# Mutating a helical minibinder against a CHAD domain-containing protein

The starting design was a 63-residue minibinder that laid two helices against a mostly helical surface of its target, a CHAD domain-containing protein from a Candidatus Aminicenantes bacterium. Every structure and outcome below was predicted by computer, and none was tested at the bench.

Target sequence: MSLGNIKIEKFLNESIIAIVNAGRDKEISAALKRFAYDRERLKQGKKLHGRLDRLSKKKKRKVADQLKAGEVHRKIVKQARDRYSTYRNVSWVALRKYPALLKTLAMEGKSKRTLSGWMEEARQFYANARANTEVMEKLAGFGVTDADLEEGLRLVGEVEKSAAHHEMLKGEAVRATEERNLAFLEFKAWMRDFKRICRIALADTPQKLEKLGIKIRS

Starting binder sequence: SSDAADAKFDRLVRRSQQLWRDFERSLESGDGSRDSRFRSILRFSRELDALREQFDEVLEELD

Structure prediction before any mutation:
């Protein structure tokens, strides 16, 4: 649970205690009924509580899903980068005496640092290496096969898929948070009015506010 | 029956109040480290989730 959610958890707990006890205590119930806070009005409050409760749980699940997808994505990126780095380095060794073959792999300069640039670089390397029989022969001499490069290319695809999946779940978590926040504002407004009525209706018996968890004002 | 559901609700209310007090106490009595605070929040979060499930069940019974 994040610290940001503790406020809503406390509100959910306090609000349901107030609503349920207001309906269970015959004297409190009767006092509230005089101001139109009858069983049906209290039921409305219970519905708003239930909706906020469900949306709070949904938001927690969506955030957890998003965080898991981010961790999975980072692990896939590491695997893909490590495999590519290995094959790129083997290629420098295996092809050092064949500069024309090295040139076909487009390995000039430093490896790209951005994820998108790196993915393009890696795809180009795998495509160009696998398309050249002489390159593959030299790499095979160092234990690097077509199946190895195919797996490396597959991992680049997994980086792209996991990135897209993570972004989708991030969007879902944002929308779930927005839904929860709107429900919170609505129920908070209902509770504010309810507490005002409780203080009016119980003005002559203010100790009964304690059964609702509502502070008696001095 | 409604008496059993009412008693269960009252027990859950007392447990929730104790849980919030224990959480506040654990934050005050820790060594102030990030790890101590994090462990307190984790323990509280697990206990609160369990309590919320029991509240959901009782609220169904009270209806």
């Amino acid at each position: 649970m994040s610290l940001g959610n503790i406020k809503i958890e406390k509100f959910l707990n306090e609000s349901i205690i107030a609503i349920v006890n207001a309906g269970r205590d015959k004297e409190i119930s009767a006092a509230l009924k005089r101001f139109a806070y009858d069983r049906e009005r209290l039921k409305q409050g219970k519905k708003l509580h239930g909706r906020l409760d469900r949306l709070s749980k949904k938001k927690k699940r969506k955030v957890a899903d998003q965080l898991k997808a981010g961790e999975v994505h980072r692990k896939i990126v590491k695997q893909a980068r490590d495999r590519y780095s290995t094959y790129r380095n083997v290629s420098w060794v295996a092809l050092r005496k064949y500069p024309a073959l090295l040139k076909t792999l487009a390995m000039e300069g430093k490896s790209k640092r951005t994820l998108s640039g790196w993915m393009e670089e890696a795809r180009q390397f795998y495509a160009n290496a696998r398309a050249n029989t002489e390159v593959m022969e030299k790499l095979a001499g160092f234990g690097v096969t077509d199946a190895d490069l195919e797996e490396g290319l597959r991992l680049v695809g997994e980086v792209e898929k996991s990135a897209a999946h993570h972004e989708m779940l991030k969007g879902e978590a944002v929308r779930a948070t927005e839904e929860r926040n709107l429900a919170f504002l609505e129920f908070k407004a209902w509770m504010r009015d309810f507490k005002r009525i409780c203080r009016i209706a119980l003005a002559d018996t203010p100790q009964k506010l304690e059964k609702l968890g509502i502070k008696i004002r001095s | 029956s409604s008496d059993a559901a009412d008693a269960k609700f009252d027990r859950l209310v007392r447990r929730s109040q104790q849980l919030w007090r224990d959480f506040e106490r654990s934050l005050e009595s820790g060594d102030g480290s990030r790890d101590s605070r994090f462990r307190s929040i984790l323990r509280f979060s697990r206990e609160l989730d369990a309590l919320r499930e029991q509240f959901d069940e009782v609220l169904e019974e009270l209806d």

On the binder's first helix, D6 and D10 formed salt bridges with target R24. Binder F9 packed against target I17, V20 and R24, with V13 also resting on I17. Further along, binder S16 hydrogen-bonded to target N13, W20 covered target I6, E9 and K10, and F23 touched target I6.

On the second helix, binder L48 lay against target E9, and L59 against target I16. Binder D49, R52, E53 and D56 faced a charged patch made of target E9, D53, K57 and K60.

Each trial mutated the binder and was compared with the parent, the best design up to that point.

## Trial 1: F9M

F9M ranked far lower than the parent. The phenylalanine on the first helix had packed against target I17, V20 and R24, whereas the methionine variant could not be placed on the target with confidence. Methionine is hydrophobic but slim and flexible, so the site probably needed the broad, rigid face of a ring. F9 stayed.

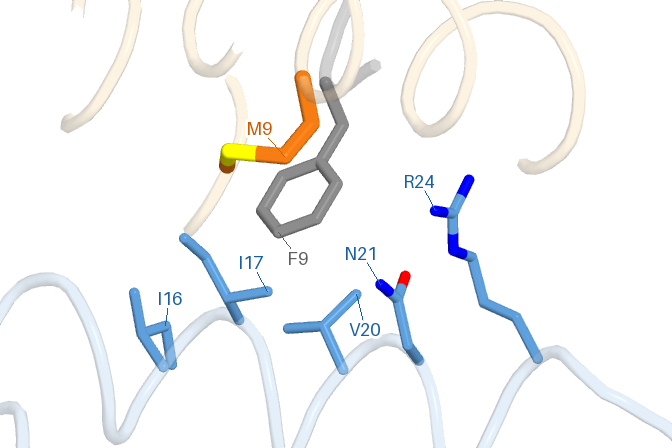
F9M laid onto the parent's pose near target I17, V20 and R24, with the old side chain in gray, the new one in orange and target residues in blue. Here and below, any dashes link polar atoms that lie close in one sampled model; only those that persist from model to model count as bonds in the text.

## Trial 2: F9Q

With F9Q, the design came out far behind in the prediction. Again no reliable pose emerged. Glutamine removed the ring and offered a polar amide to target I17 and V20, whose side chains cannot hydrogen-bond with it, a likely mismatch. The parent was kept.

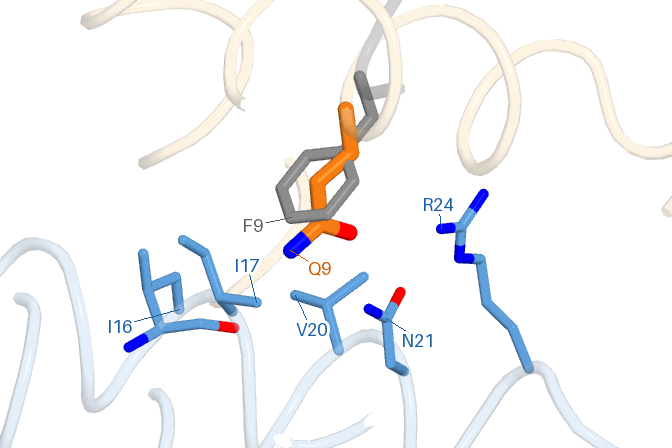
F9Q laid onto the parent's pose, with target I16, I17, V20, N21 and R24.

## Trial 3: S45L

S45L left the ranking about where it was. The serine on the second helix had only grazed target M1, and the larger leucine packed against it. M1 sits in a loop at the start of the chain, where it may be too mobile to reward extra packing. The mutation was not kept.

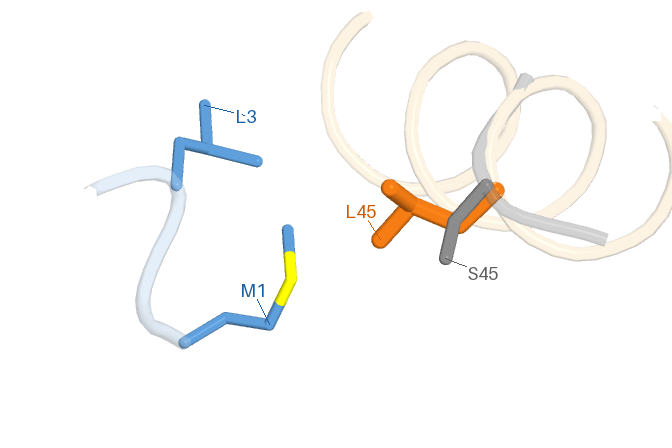
S45L beside target M1 and L3.

## Trial 4: D6Q

The D6Q variant ranked lower. Near the start of the first helix, the aspartate had held target R24 through a salt bridge and a backbone hydrogen bond. With glutamine, the binder's placement became uncertain. The longer, neutral side chain may have fitted the arginine less well, though this trial could not separate length from charge. D6 remained.

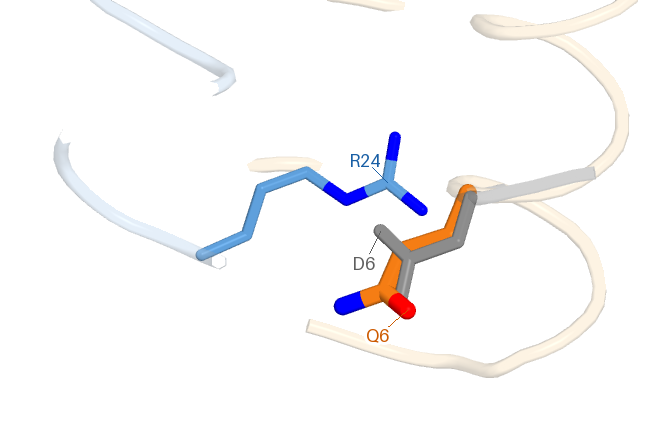
D6Q next to target R24.

## Trial 5: D10P, S16Q, F23Y and R37K

Together, D10P, S16Q, F23Y and R37K came out far behind in the prediction. In the parent's first helix, D10 had paired with target R24, S16 had hydrogen-bonded to target N13, and F23 had packed on target I6. R37, on the second helix, had no lasting contact.

The variant gave no trustworthy pose. Proline is a natural suspect, since it removes the charge and lacks the backbone NH that a helix relies on, but no mutation was tested alone. All four were dropped.

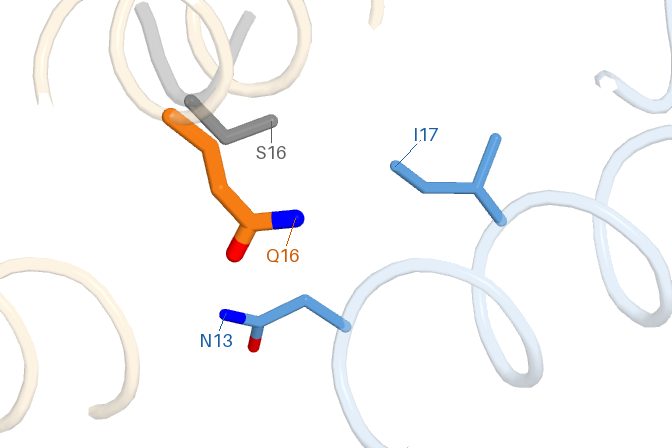
S16Q with target N13 and I17.

## Trial 6: L59D

L59D fell far below the parent in rank. The leucine, late in the second helix, had packed against target I16, and its replacement left the model without a convincing complex. Burying a carboxylate against a hydrocarbon side chain costs it its surrounding water, which plausibly explains the drop. The leucine was retained.

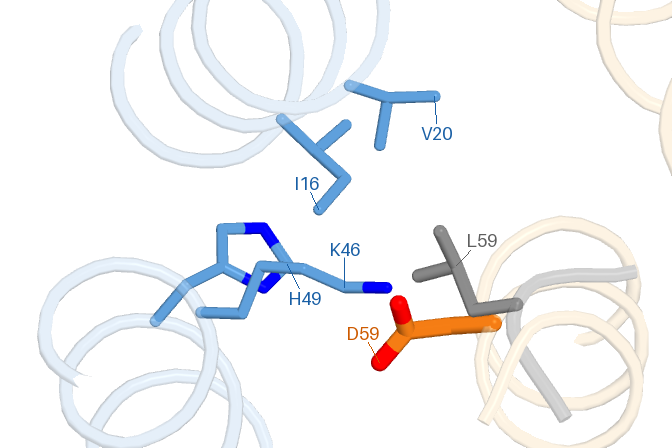
L59D among target I16, V20, K46 and H49.

## Trial 7: E53Q

E53Q came out about level with the parent. The glutamate on the second helix had formed a salt bridge with target K57, while glutamine made no persistent contact. The bridge seemed dispensable, perhaps because water competes well for exposed charges and binder D56 also paired with K57. The parent stood.

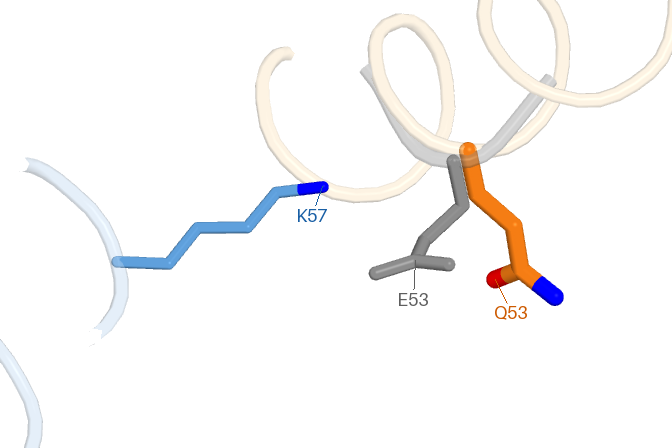
E53Q near target K57.

## Trial 8: F9W

F9W came out ahead in the prediction. Tryptophan preserved the phenylalanine's packing on target I17, V20 and R24, extended it to I16, and hydrogen-bonded to N21. Elsewhere, binder I41 began to pack on target I6, and binder D6 lost its backbone hydrogen bond to R24.

An indole offers a wider aromatic face and an NH donor, which would suit a hydrophobic patch with a polar edge. With the methionine and glutamine results, this suggested that the site favored a large ring. The variant became the parent.

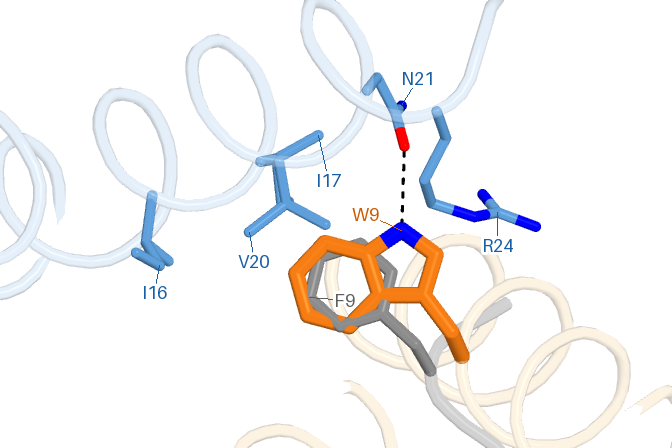
F9W against target I16, I17, V20, N21 and R24.

## Trial 9: R52K

R52K ranked higher than the new parent. On the second helix, the arginine had bridged target E9 and D53 while packing on E9 and pressing against the like-charged K57. Lysine kept both salt bridges and the packing on E9, and cleared K57, although it lay near target K60. Binder I41 lost its packing on target I6.

The smaller charged tip may have fitted between the acids more comfortably, but one like-charged neighbor had been traded for another, so the contacts do not fully explain the gain. K52 was carried forward.

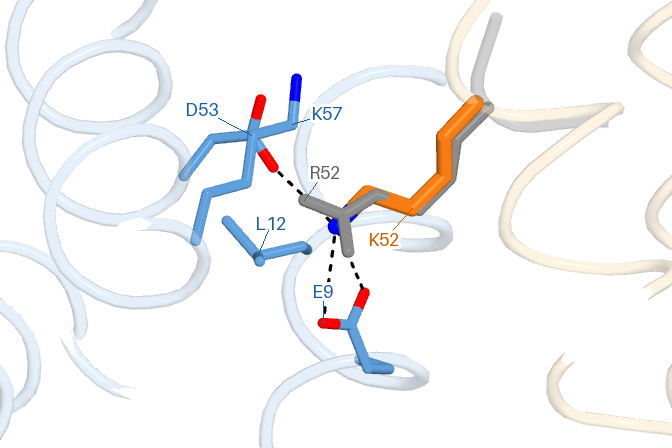
R52K with target E9, L12, D53 and K57.

## Trial 10: W20F

After W20F, the ranking was essentially unchanged. The tryptophan on the first helix had covered target I6, E9 and K10. Phenylalanine gave up I6, kept the other two and reached N13. Either ring could apparently lie on the hydrocarbon stems of these polar side chains. The parent kept W20.

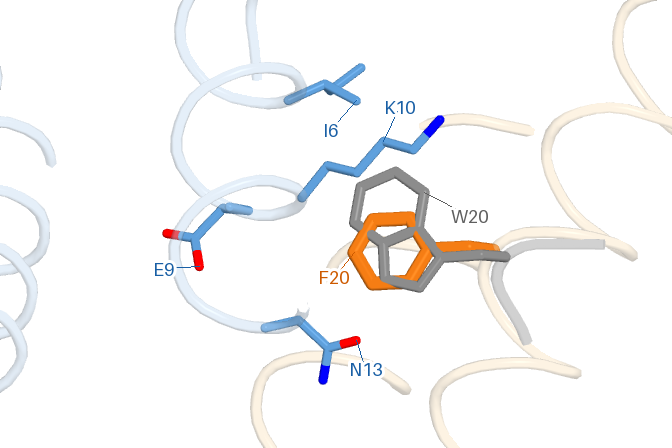
W20F beside target I6, E9, K10 and N13.

## Trial 11: W20F, S45E, F55M and L59I

The combination of W20F, S45E, F55M and L59I came out ahead in the prediction. F20 again shifted from target I6 toward N13. On the second helix, E45 only brushed target M1, as serine had. M55 lightly touched target N13, I16 and I17, where phenylalanine had skimmed only N13. I59 kept the leucine's packing on target I16 and added V20.

Binder D63 also gained a salt bridge with target K46, while W9 lost its packing on target I16 and D56 its bridge to target K57. A closer hydrophobic fit around I16 and V20 is a reasonable explanation. However, W20F alone had made little difference and the others were not isolated, so the credit belongs to the set. All four entered the parent.

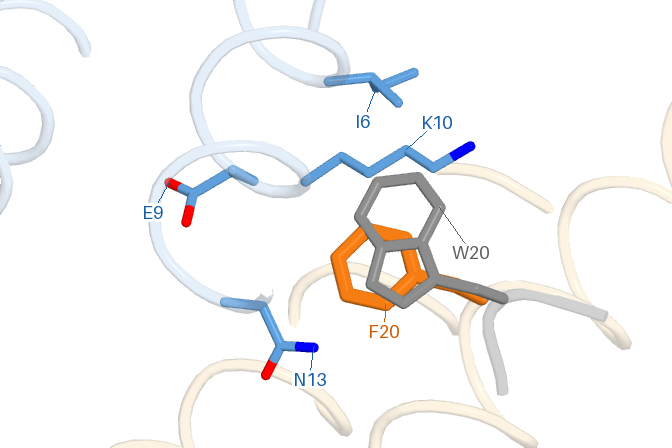
W20F, one of this trial's mutations, with target I6, E9, K10 and N13.

## Trial 12: D6N

D6N ranked neither clearly higher nor lower. Aspartate had packed on target R24 and formed a salt bridge with it. Asparagine kept the packing and substituted hydrogen bonds, including one involving the backbone. Since glutamine had fallen behind on an earlier parent, a short polar side chain may have mattered more here than charge. D6 was left in place.

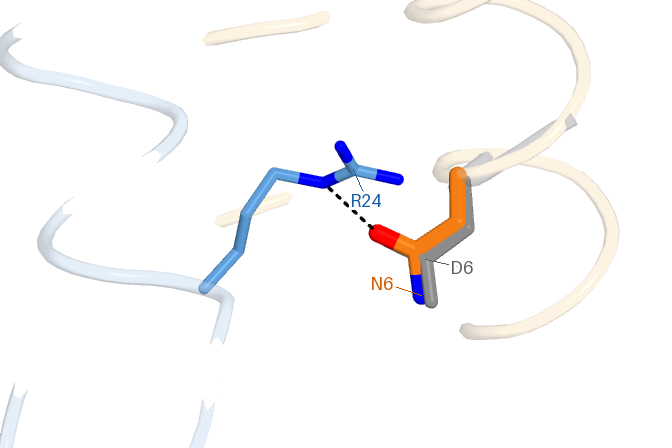
D6N facing target R24.

## Trial 13: F20N

F20N put the design behind in the prediction. Phenylalanine had packed on target E9, K10 and N13, but asparagine made only glancing contact with K10 and E14. Binder I41 moved from target M1 to I6, binder F44 settled on target I6 and K10, and binder D6 stopped packing on R24. The new contacts apparently could not replace the ring's coverage, and F20 stayed.

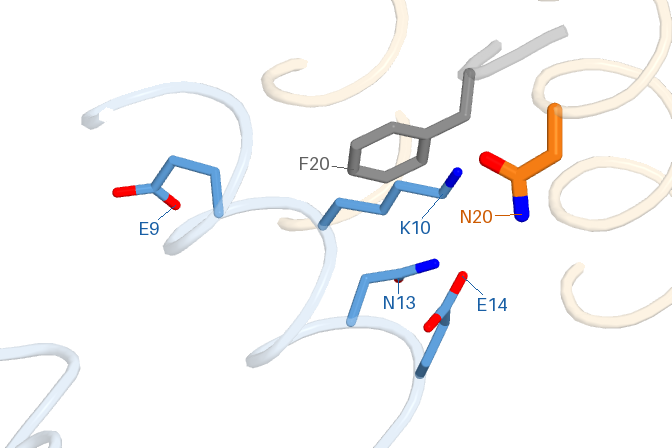
F20N near target E9, K10, N13 and E14.

## Trial 14: D6T, F20Y, F38G and K52Q

A variant carrying D6T, F20Y, F38G and K52Q ranked far lower. T6 scarcely reached target R24, losing the aspartate's packing and salt bridge. Y20 packed on target K10 and N13 and hydrogen-bonded to the backbone of E9 and K10, but no longer packed on E9. Q52 replaced the lysine's bridges to target E9 and D53 with a hydrogen bond to E9.

Position 38, on the second helix, made no regular target contact before or after, though glycine tends to destabilize helices. The lost charge pairs may have contributed, but the blame could not be divided. The set was discarded.

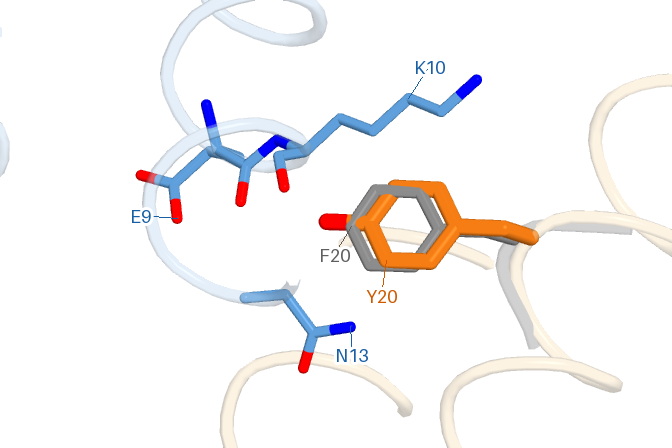
F20Y with target E9, K10 and N13.

## Trial 15: S16K, F20Y, F38W and L62V

S16K, F20Y, F38W and L62V left the design far behind in the prediction. In the parent, S16 had hydrogen-bonded to target N13, F20 had packed on target E9, K10 and N13, and L62, at the end of the second helix, had rested on target R24. F38 had no stable contact with the target.

The variant had no dependable pose. A long lysine might crowd the space that serine occupied, and valine might fall short of R24. Tyrosine at 20 had now appeared in two sharply lower variants, but never alone. None of these mutations was adopted.

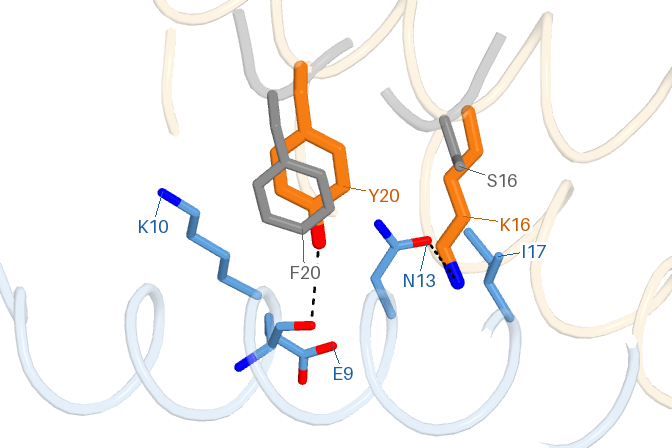
F20Y and S16K with target E9, K10, N13 and I17.

## Trial 16: F38A

F38A ranked much the same as the parent. Neither phenylalanine nor the helix-friendly alanine made sustained contact with the target, so the ring seemed unnecessary for the modelled interface. The parent was unchanged.

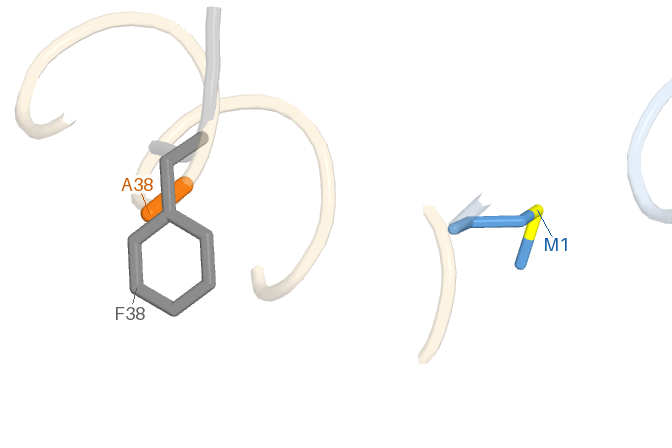
F38A with target M1.

## What this target wants from a binder

The best design was the one from trial 11, carrying F9W, W20F, S45E, R52K, F55M and L59I. It ranked far higher than the starting design, and its interface was predicted with confidence.

Final binder sequence: SSDAADAKWDRLVRRSQQLFRDFERSLESGDGSRDSRFRSILRFERELDALKEQMDEVIEELD

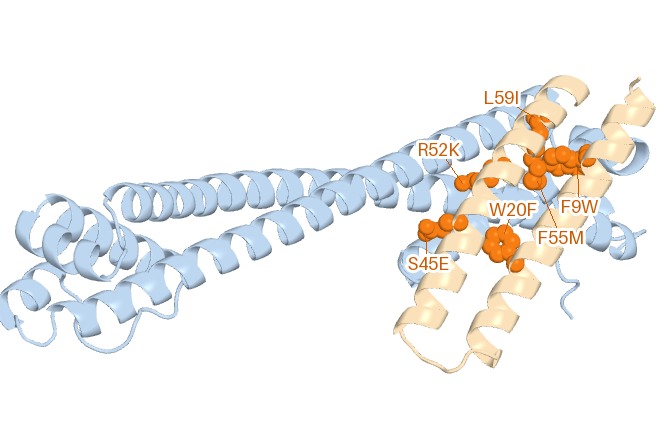
The whole final complex, with the target in pale blue, the binder in pale orange and the side chains that differ from the start as orange spheres.

The predictions favored hydrophobic cover over target I16, I17 and V20. Binder position 9 did best with tryptophan, which also hydrogen-bonded to target N21, while V13 and a branched hydrophobic residue at 59 completed the patch. Position 20 favored phenylalanine or tryptophan lying across target E9 and K10.

Around that packing, the predictions favored lysine over arginine at binder position 52, between target E9 and D53, and a short aspartate or asparagine at 6, beside target R24. The final model also paired binder D10, E24 and D63 with target R24, K10 and K46, respectively, and kept binder S16 bonded to target N13, though none of these was tested alone. Single mutations at binder positions 38, 45 and 53 made little difference.

The predictions argued against methionine or glutamine at 9, aspartate at 59, asparagine at 20 and glutamine at 6. Proline or glycine within the helices, longer side chains at 16 and tyrosine at 20 appeared only in combinations that ranked far lower, so they call for caution, with their individual effects unknown.